# Editing a nanobody against a MerR family transcriptional regulator

Target, a MerR family transcriptional regulator from the Terrabacteria group: MREERRDEPLFMISVVARICDMHPQSIRLYERLGLIRPRYISKRRFFSEADIERLRQIRRLTQEMGVNLAGVEIIFSLLDKIDQLQQELEDVKAEHRRATGAFLLPASPDE

Starting nanobody, numbered sequentially along the chain: QVQLVESGGGLAKPGGSLRLSCVATGTIFSILRMGWYRQAPGKDRELVAEIRYRGSINYADSVKGRFTISRDDAKNAVYLQMSDLKSEDTAVYYCNIKAVLSIFDLGKVYDYWGQGTRVTVSS

The two are predicted to dock like this:
């Protein structure tokens, strides 16, 4: 897992504000609250594609669904946990295939 | 109701390029993982590339440096740019996503598969 394309900091705040249809002040607020974490390179904020998607999700949650910012933080934490659990499940499935294959049995499809 | 629409397969010469596309239709809150698997005749389906919600990417060793996965969350799309194609890349390629459809059911992760698109690399 060597290339982190979505996490590469490629975009300045002016571009992000236009892409997300957000005021830069709102983006700065979300950073201050810890909802996004842009990278600083030479004292400038740079945002990744993953940051842009997170900003779109904040907009959708707050404006379309009426979720307050504390609720947004909880939802993001839960999504991160769910993604982590999905990885652990895949690791367990892979280990199960190795264990069942250790006695010359063919691996089962994991559907 | 979520459906995956794949495109971009076909015939290529060795050393050539193809770009696969997959778009998920329907209402989805978040797609946790998007990826491409492939299955050659007589072989098991294998992971080719996967890109996670937070941007982590995993490639099969056989395609590293030649294939690039990307996703466009605004379109619920995943792409596989295939370059320097080899005959060993001949397979049916399947799009896969793992998705959460609603914030009211975050614990339910749905696993969707495309119907497959054939890629043939021959001289």
């Amino acid at each position: 897992m060597r290339e982190e394309r979505r996490d590469e900091p490629l975009f300045m705040i002016s571009v992000v504000a236009r892409i997300c249809d957000m005021h830069p002040q709102s983006i700065r607020l979300y950073e201050r609250l810890g909802l996004i974490r842009p990278r600083y390179i030479s004292k400038r904020r740079f945002f990744s594609e993953a940051d842009i998607e997170r900003l779109r999700q904040i907009r959708r949650l707050t404006q379309e669904m009426g979720v307050n910012l504390a609720g947004v933080e909880i939802i993001f934490s839960l999504l991160d946990k769910i993604d982590q659990l999905q990885q652990e499940l895949e690791d367990v499935k892979a280990e199960h295939r190795r264990a069942t294959g250790a006695f010359l049995l063919p691996a089962s499809p994991d559907e | 109701q979520v459906q995956l629409v794949e495109s971009g397969g076909g015939l290529a010469k060795p050393g050539g390029s193809l770009r696969l596309s997959c778009v998920a239709t329907g209402t989805i809150f978040s797609i946790l993982r998007m990826g491409w698997y492939r299955q050659a005749p007589g072989k098991d389906r294998e992971l080719v590339a996967e890109i996670r919600y937070r941007g982590s990417i995993n490639y099969a060793d056989s395609v590293k440096g030649r294939f690039t996965i990307s996703r466009d969350d605004a379109k619920n799309a995943v792409y596989l740019q295939m370059s320097d194609l080899k005959s060993e890349d001949t397979a049916v390629y399947y799009c896969n996503i793992k998705a959460v459809l609603s914030i009211f059911d975050l614990g339910k992760v749905y696993d969707y598969w495309g119907q497959g698109t054939r890629v043939t690399v021959s001289s």

All structures and binding outcomes here are computational estimates, and none has been measured.

## The loops facing the target's helices

The first mutant is Tyr53Lys/Ile103Phe. In CDR2, Tyr53 hydrogen-bonds to the target's Arg54 and rests on its Leu79; in CDR3, Ile103 lies against the target's Leu61, Met65 and Ile75. The predicted binding call is a loss. No reliable pose emerges, and either edit could be responsible, so the starting design remains the parent sequence.

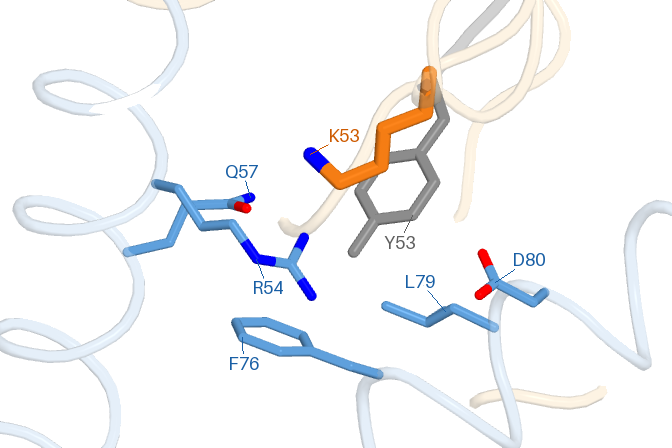
Tyr53Lys near the target's Arg54, Gln57 and Leu79, with the old side chain gray, the new one orange and target residues blue. Dashes in these pictures mark polar contacts in a single prediction; the text counts only contacts that most of the models share.

Arg33Lys changes a CDR1 residue that forms a salt bridge with the target's Asp83, hydrogen-bonds to that residue's backbone and to Gln87, and touches Gln86. If this edit were made, binding would probably be improved. Lys33 trades those contacts for a salt bridge with the target's Glu90. Since the binder's Arg52 already pairs with Asp83, spreading the positive charges over two acids may help. Lys33 enters the parent sequence.

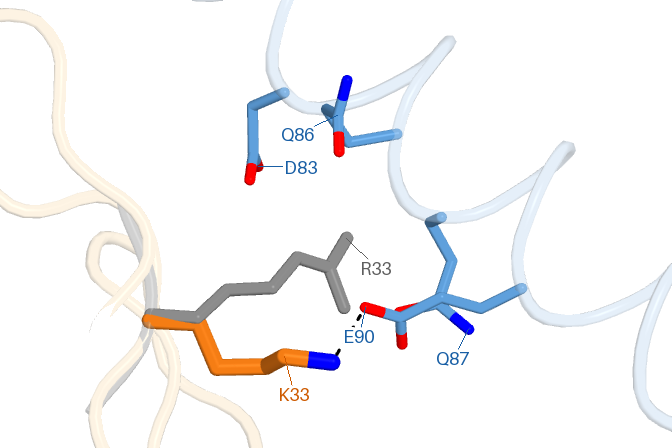
Arg33Lys beside the target's Asp83, Gln86, Gln87 and Glu90.

Leu32Trp/Asp111Asn alters a CDR1 leucine touching the target's Leu79 and a CDR3 aspartate with no stable target contact. When both go into the binder, predicted affinity falls sharply, and the complex cannot be modelled with confidence. Tryptophan may be too bulky against this helix, though the lost charge at 111 could also matter.

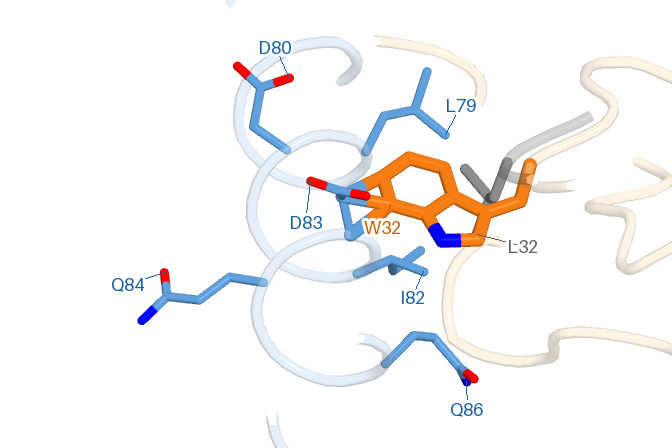
Leu32Trp beside the target's Leu79, Ile82, Asp83 and Gln86.

## CDR1 and its neighbours

Met34Tyr replaces a CDR1 residue that makes no lasting contact with the target. My read of the prediction is a probable gain in affinity. Tyr34 makes no lasting contact either, but the surrounding interface shifts. The binder's Arg52 gains a hydrogen bond to the backbone of the target's Asp83, and its Ile57 pairs backbone to backbone with the target's Glu4, while its Ser30 and Leu32 leave Leu79. The effect seems indirect, perhaps through how the loops sit. Tyr34 is carried forward.

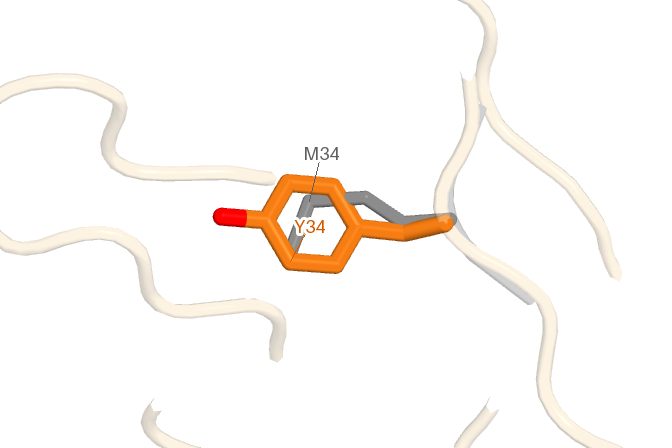
Met34Tyr, with no target residue close enough to be drawn.

Phe29Met/Arg52Ser changes two well-connected residues. Phe29 in CDR1 sits against the target's Leu61, Ile75 and Leu79, with a backbone hydrogen bond to Arg60. Arg52 in CDR2 holds the target's Asp83 by a salt bridge and Gln87 by a hydrogen bond. This variant is predicted to bind much worse and has no dependable pose. Losing an aromatic ring and a charge together plausibly weakens two anchors, but their shares cannot be separated.

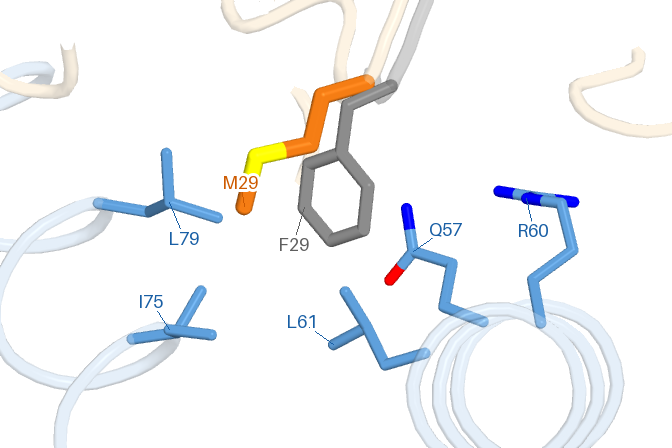
Phe29Met among the target's Arg60, Leu61, Ile75 and Leu79.

Phe29Ile/Val109Thr replaces the same ring, along with a CDR3 valine that touches the target's Gln86. Predicted affinity after these edits is greatly reduced, again without a trustworthy pose. Isoleucine is hydrophobic but may not fill the space that phenylalanine does; the more polar Thr109 could also contribute.

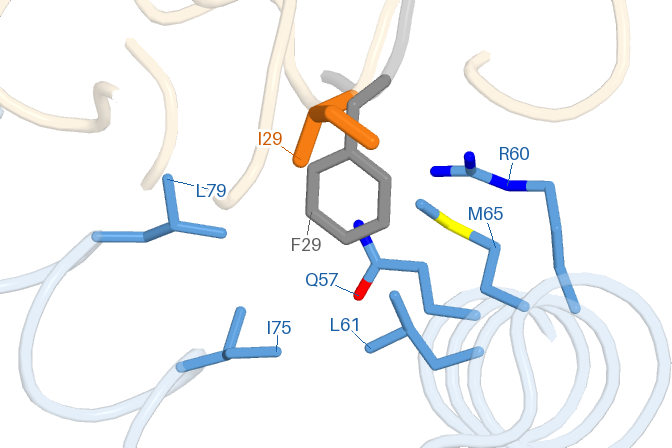
Phe29Ile among the target's Leu61, Met65, Ile75 and Leu79.

## CDR2, the target's N-terminal loop and the flanking contacts

Arg54Gln removes a positive charge from CDR2, where the binder's Arg54 lies against the target's own, like-charged Arg54. The computed binding call is a large loss, with no convincing pose. Relieving repulsion would ordinarily help, so the contacts do not explain this result. Arginines can stack against each other, and the charge may also suit the target's many acidic residues, but both ideas are conjecture.

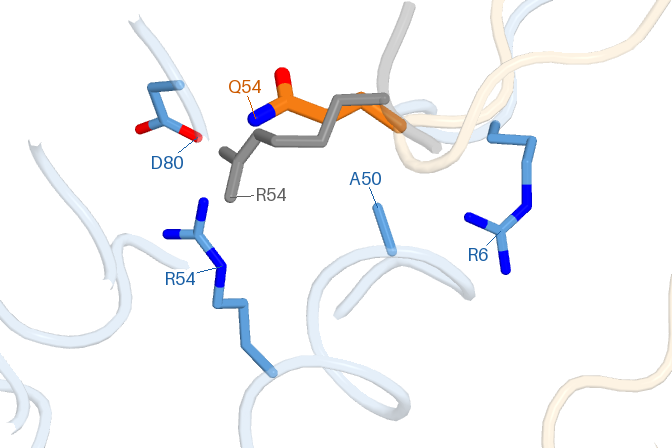
Arg54Gln laid onto the parent's pose, near the target's Arg6, Ala50, Arg54 and Asp80.

In Ile57Tyr/Ile103Pro, the CDR2 isoleucine being replaced touches the target's Glu4 and shares a backbone hydrogen bond with it. The CDR3 isoleucine covers the target's Leu61, Met65 and Ile75. If both edits were made to this parent sequence, binding would probably be severely compromised. The prediction settles on no clear pose, leaving it unknown whether one edit or the combination is at fault.

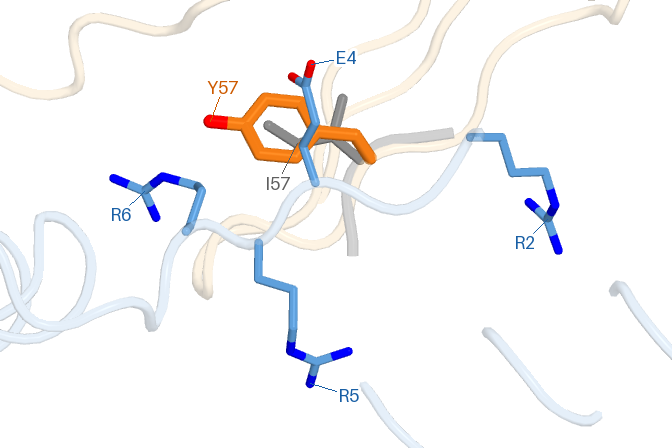
Ile57Tyr laid onto the parent's pose, beside the target's Glu4, Arg5 and Arg6.

Lys33Asn changes a CDR1 lysine that, in the current parent sequence, only grazes the target's Glu90. When asparagine goes in, predicted affinity drops steeply and no firm pose remains. So light a contact hardly accounts for this. A long, positive side chain may matter through its broader attraction to the acidic helix bearing Asp83 and Glu90.

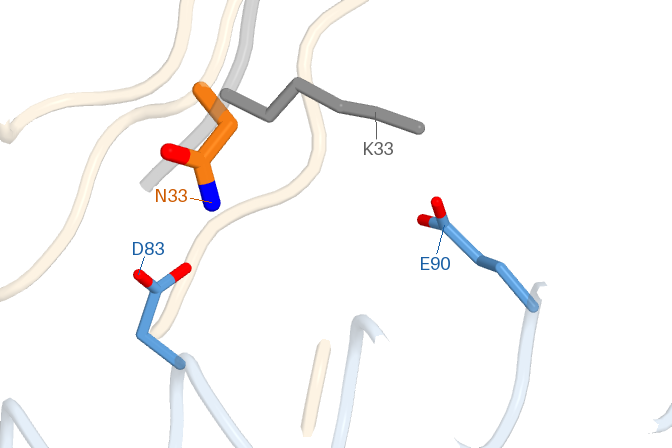
Lys33Asn laid onto the parent's pose, near the target's Asp83 and Glu90.

Gly55Ser/Ile103Leu edits a CDR2 glycine whose backbone bonds to that of the target's Arg6, plus the isoleucine on the target's Leu61, Met65 and Ile75. Here I read the prediction as a probable loss in affinity. Ser55 has no stable contact, and Leu103 keeps Met65 and Ile75 but misses Leu61. The binder's Phe29 picks up Met65, but its Leu32 leaves Asp83, and backbone bonds from its Tyr53 to Arg6 and its Ile57 to Glu4 disappear. Glycine may permit a turn that aligns CDR2 with the target's loop, although the leucine could share the blame.

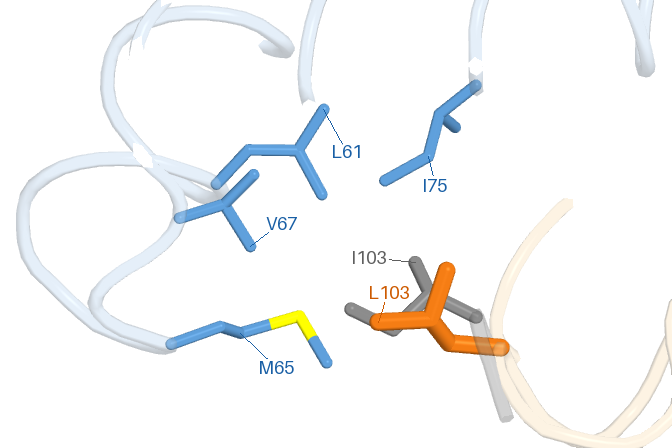
Ile103Leu against the target's Leu61, Met65, Val67 and Ile75.

Tyr53Arg/Ile57Tyr lies wholly within CDR2. Tyr53 now hydrogen-bonds to the target's Arg54 and Gln57 and, through its backbone, to Arg6; Ile57 pairs with the target's Glu4. The variant is predicted to bind better. Arg53 keeps the bond to Arg6, touches Leu79 and forms salt bridges with Asp80 and Asp83, despite lying near the target's Arg54. Tyr57 keeps the backbone bond to Glu4 and spreads across Glu4, Arg5 and Arg6.

Elsewhere, the binder's Ser56 gains a hydrogen bond to the target's Arg5, and Ser30 takes over from Phe29 on the target's Leu79. Better charge pairing and wider loop coverage could both contribute, and both edits join the parent sequence.

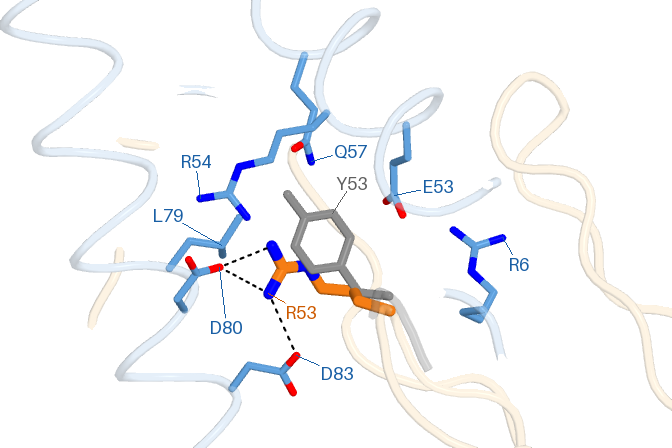
Tyr53Arg among the target's Arg6, Arg54, Leu79, Asp80 and Asp83.

## The acidic helix and the hydrophobic patch

Lys33Asn/Ile103Val shortens two binder side chains: the lysine, now in a salt bridge with the target's Glu90, and the isoleucine on Leu61, Met65 and Ile75. Modelled affinity after the pair is reduced. Asn33 holds no stable contact, and Val103 reaches only Met65. The binder's Phe29 and Lys98 gain contacts with Arg60 and Gln86 respectively, but its Gly55 and Ser56 lose their hold on the target's N-terminal loop. The result agrees with Lys33Asn alone, and thinner hydrophobic coverage may also cost something.

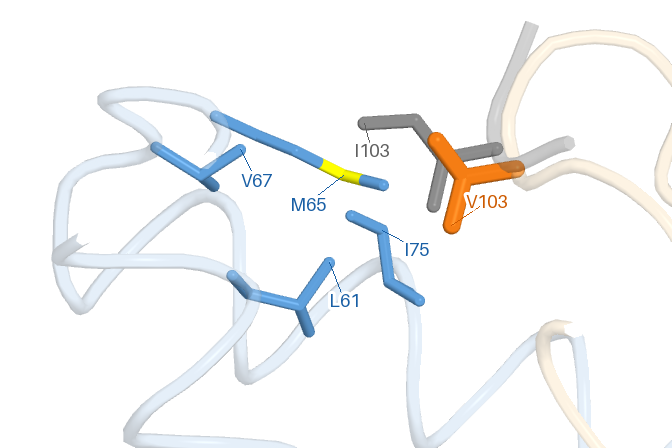
Ile103Val near the target's Leu61, Met65, Val67 and Ile75.

Leu32Pro/Ser56Val changes a CDR1 leucine now resting on the target's Asp83 and a CDR2 serine that touches the target's Glu3 and hydrogen-bonds to Arg5. The predicted call is a large loss, and the binder finds no well-defined position. Proline could distort CDR1, and valine has no hydroxyl to offer; either might be enough.

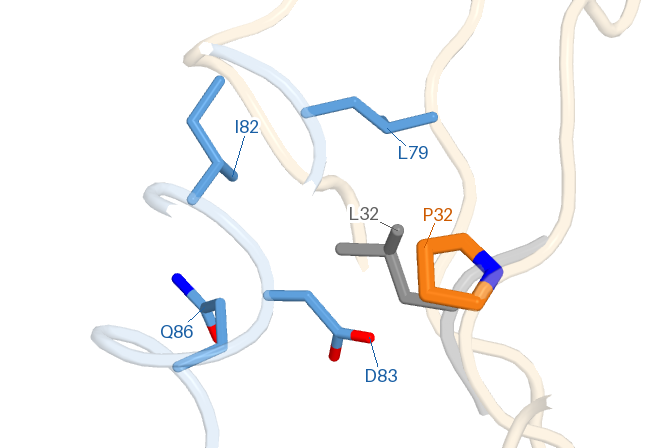
Leu32Pro laid onto the parent's pose, beside the target's Leu79, Ile82, Asp83 and Gln86.

Ile51Gly/Ile103Pro removes a CDR2 side chain that touches the target's Arg6 and replaces the CDR3 isoleucine on Leu61, Met65 and Ile75. With these edits, binding would probably be improved. Gly51 makes no stable contact, while Pro103 keeps all three hydrophobic partners. The binder's Phe29 gains packing and a backbone hydrogen bond with the target's Gln57, and Arg53 settles against Asp83, though Tyr57 leaves Arg5.

Proline may stiffen CDR3, and glycine may let CDR2 adjust. Pro103 and Tyr57 were predicted to do badly together in an earlier parent sequence, so their value seems to depend on the other residues present. Both new edits are kept.

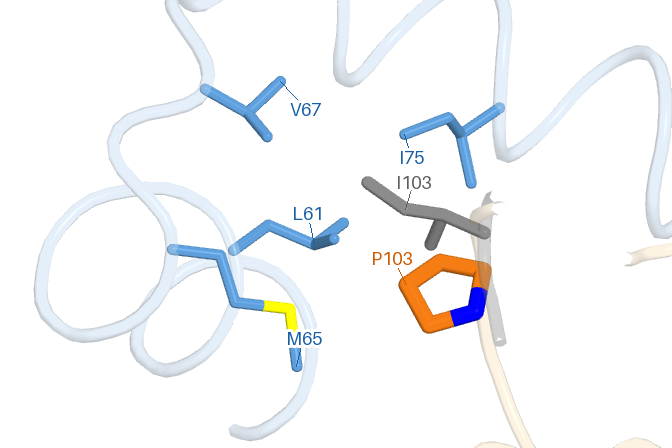
Ile103Pro against the target's Leu61, Met65, Val67 and Ile75.

## CDR1 and CDR2 across the interface

Tyr34Met/Arg52Tyr restores the original methionine in place of a tyrosine that now touches the target's Arg6. It also replaces the arginine that bridges the target's Asp83 and Glu90 and hydrogen-bonds to Gln87. When these go into the binder, computed affinity falls heavily, and no credible pose results. Tyrosine cannot form those salt bridges, and the reversion undoes an earlier predicted gain, so both may hurt.

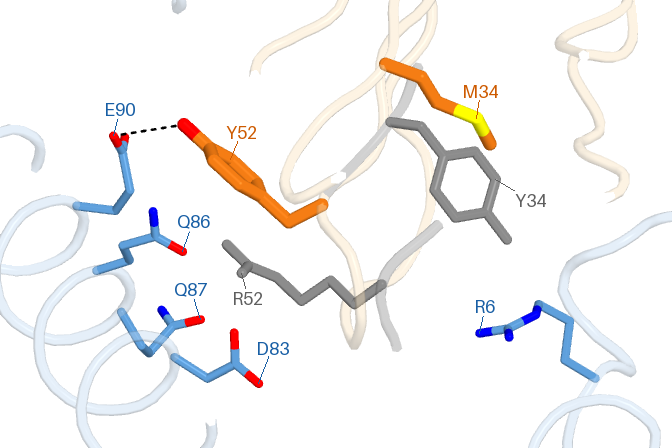
Arg52Tyr and Tyr34Met, with the target's Arg6, Asp83, Gln87 and Glu90.

Arg52Asn/Gly55Lys replaces the same arginine and the CDR2 glycine, which now only brushes the target's Arg5, Arg6 and Asp7. My reading is a probable large loss in affinity. Asn52 has no stable partner, and Lys55 just skims the target's Glu49. The binder's Leu32 leaves Asp83, its Arg53 loses the backbone bond to Arg6, and its Arg54 moves away from the target's Arg54. A positive charge at 55 apparently does not stand in for one at 52, though losing the glycine may itself be costly.

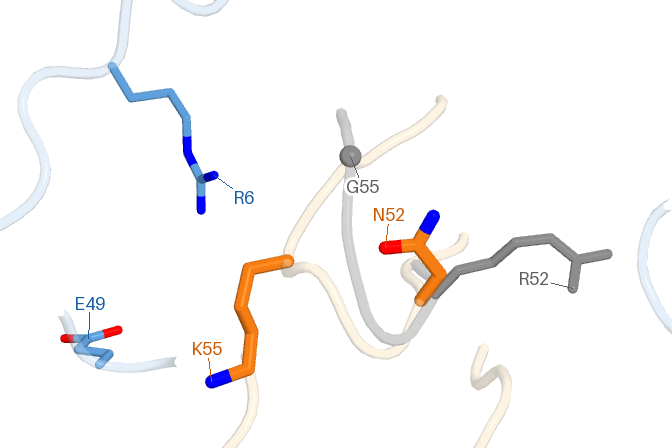
Gly55Lys and Arg52Asn, with the old binder laid onto the new pose and the target's Arg6 and Glu49 drawn.

Phe29Val changes the CDR1 ring that lies against the target's Gln57, Leu61 and Ile75, with a backbone bond to Gln57. This variant is predicted to bind far worse. Val29 touches Met65 and bonds through its backbone to Arg60 instead. The binder's Val100 and Pro103 gain contacts with Leu79 and Val67 respectively, but Leu32 and Arg53 stop packing against Asp83, and Arg53 loses its bond to Arg6. This single edit suggests that the large ring helps seat the whole binder, consistent with the methionine and isoleucine mutants.

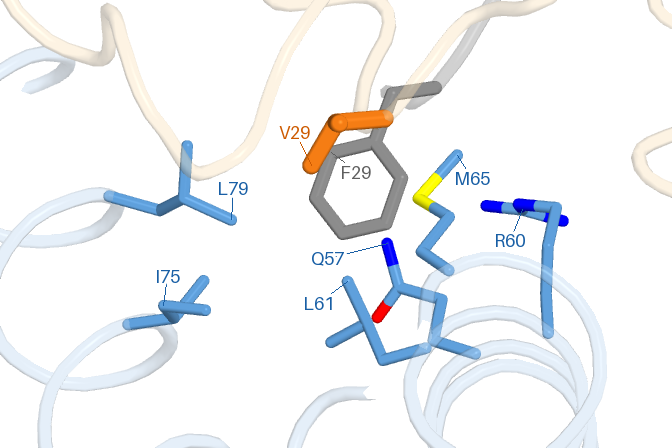
Phe29Val among the target's Gln57, Arg60, Leu61, Met65 and Ile75.

## What the target wants from a binder

The best design carries Arg33Lys/Met34Tyr/Ile51Gly/Tyr53Arg/Ile57Tyr/Ile103Pro. It has a confidently modelled interface and is predicted to bind far better than the starting nanobody.

Final sequence: QVQLVESGGGLAKPGGSLRLSCVATGTIFSILKYGWYRQAPGKDRELVAEGRRRGSYNYADSVKGRFTISRDDAKNAVYLQMSDLKSEDTAVYYCNIKAVLSPFDLGKVYDYWGQGTRVTVSS

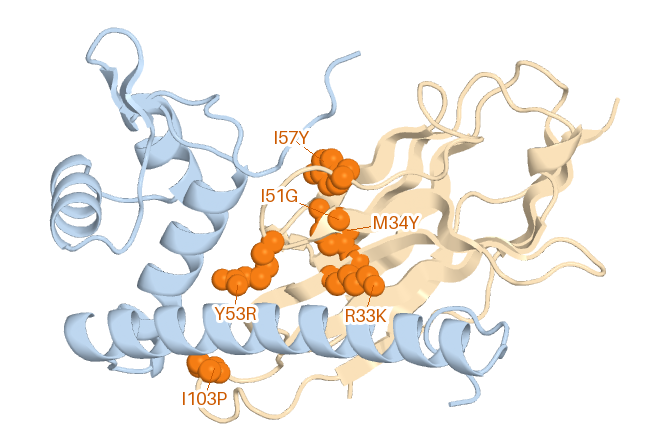
The final complex, with the target pale blue, the binder pale orange and side chains that differ from the start as orange spheres.

The predictions favor hydrophobic cover over the target's Leu61, Met65, Val67, Ile75 and Leu78, supplied by the binder's Phe29, Pro103, Phe104 and Leu106. Position 29 appears to need a large ring. At 103, isoleucine and proline each reach Leu61, Met65 and Ile75, whereas leucine and valine cover less; none of the changes there was tested alone.

Opposite the target's Asp80, Asp83 and Glu90, the predictions favor long, positive side chains: Lys33, Arg52 and Arg53. Along the target's N-terminal loop, they favor tyrosines at 34 and 57, with Gly55 and Ser56 preserved. The binder's framework adds salt bridges from Arg71 to the target's Glu53 and from Asp73 to its Arg6, neither tested by an edit.

Single edits argue against valine at 29, asparagine at 33 and glutamine at 54, even though the binder's Arg54 faces a like charge. Paired edits argue, less directly, against neutral residues at 52, tryptophan or proline at 32, and adding a side chain at 55.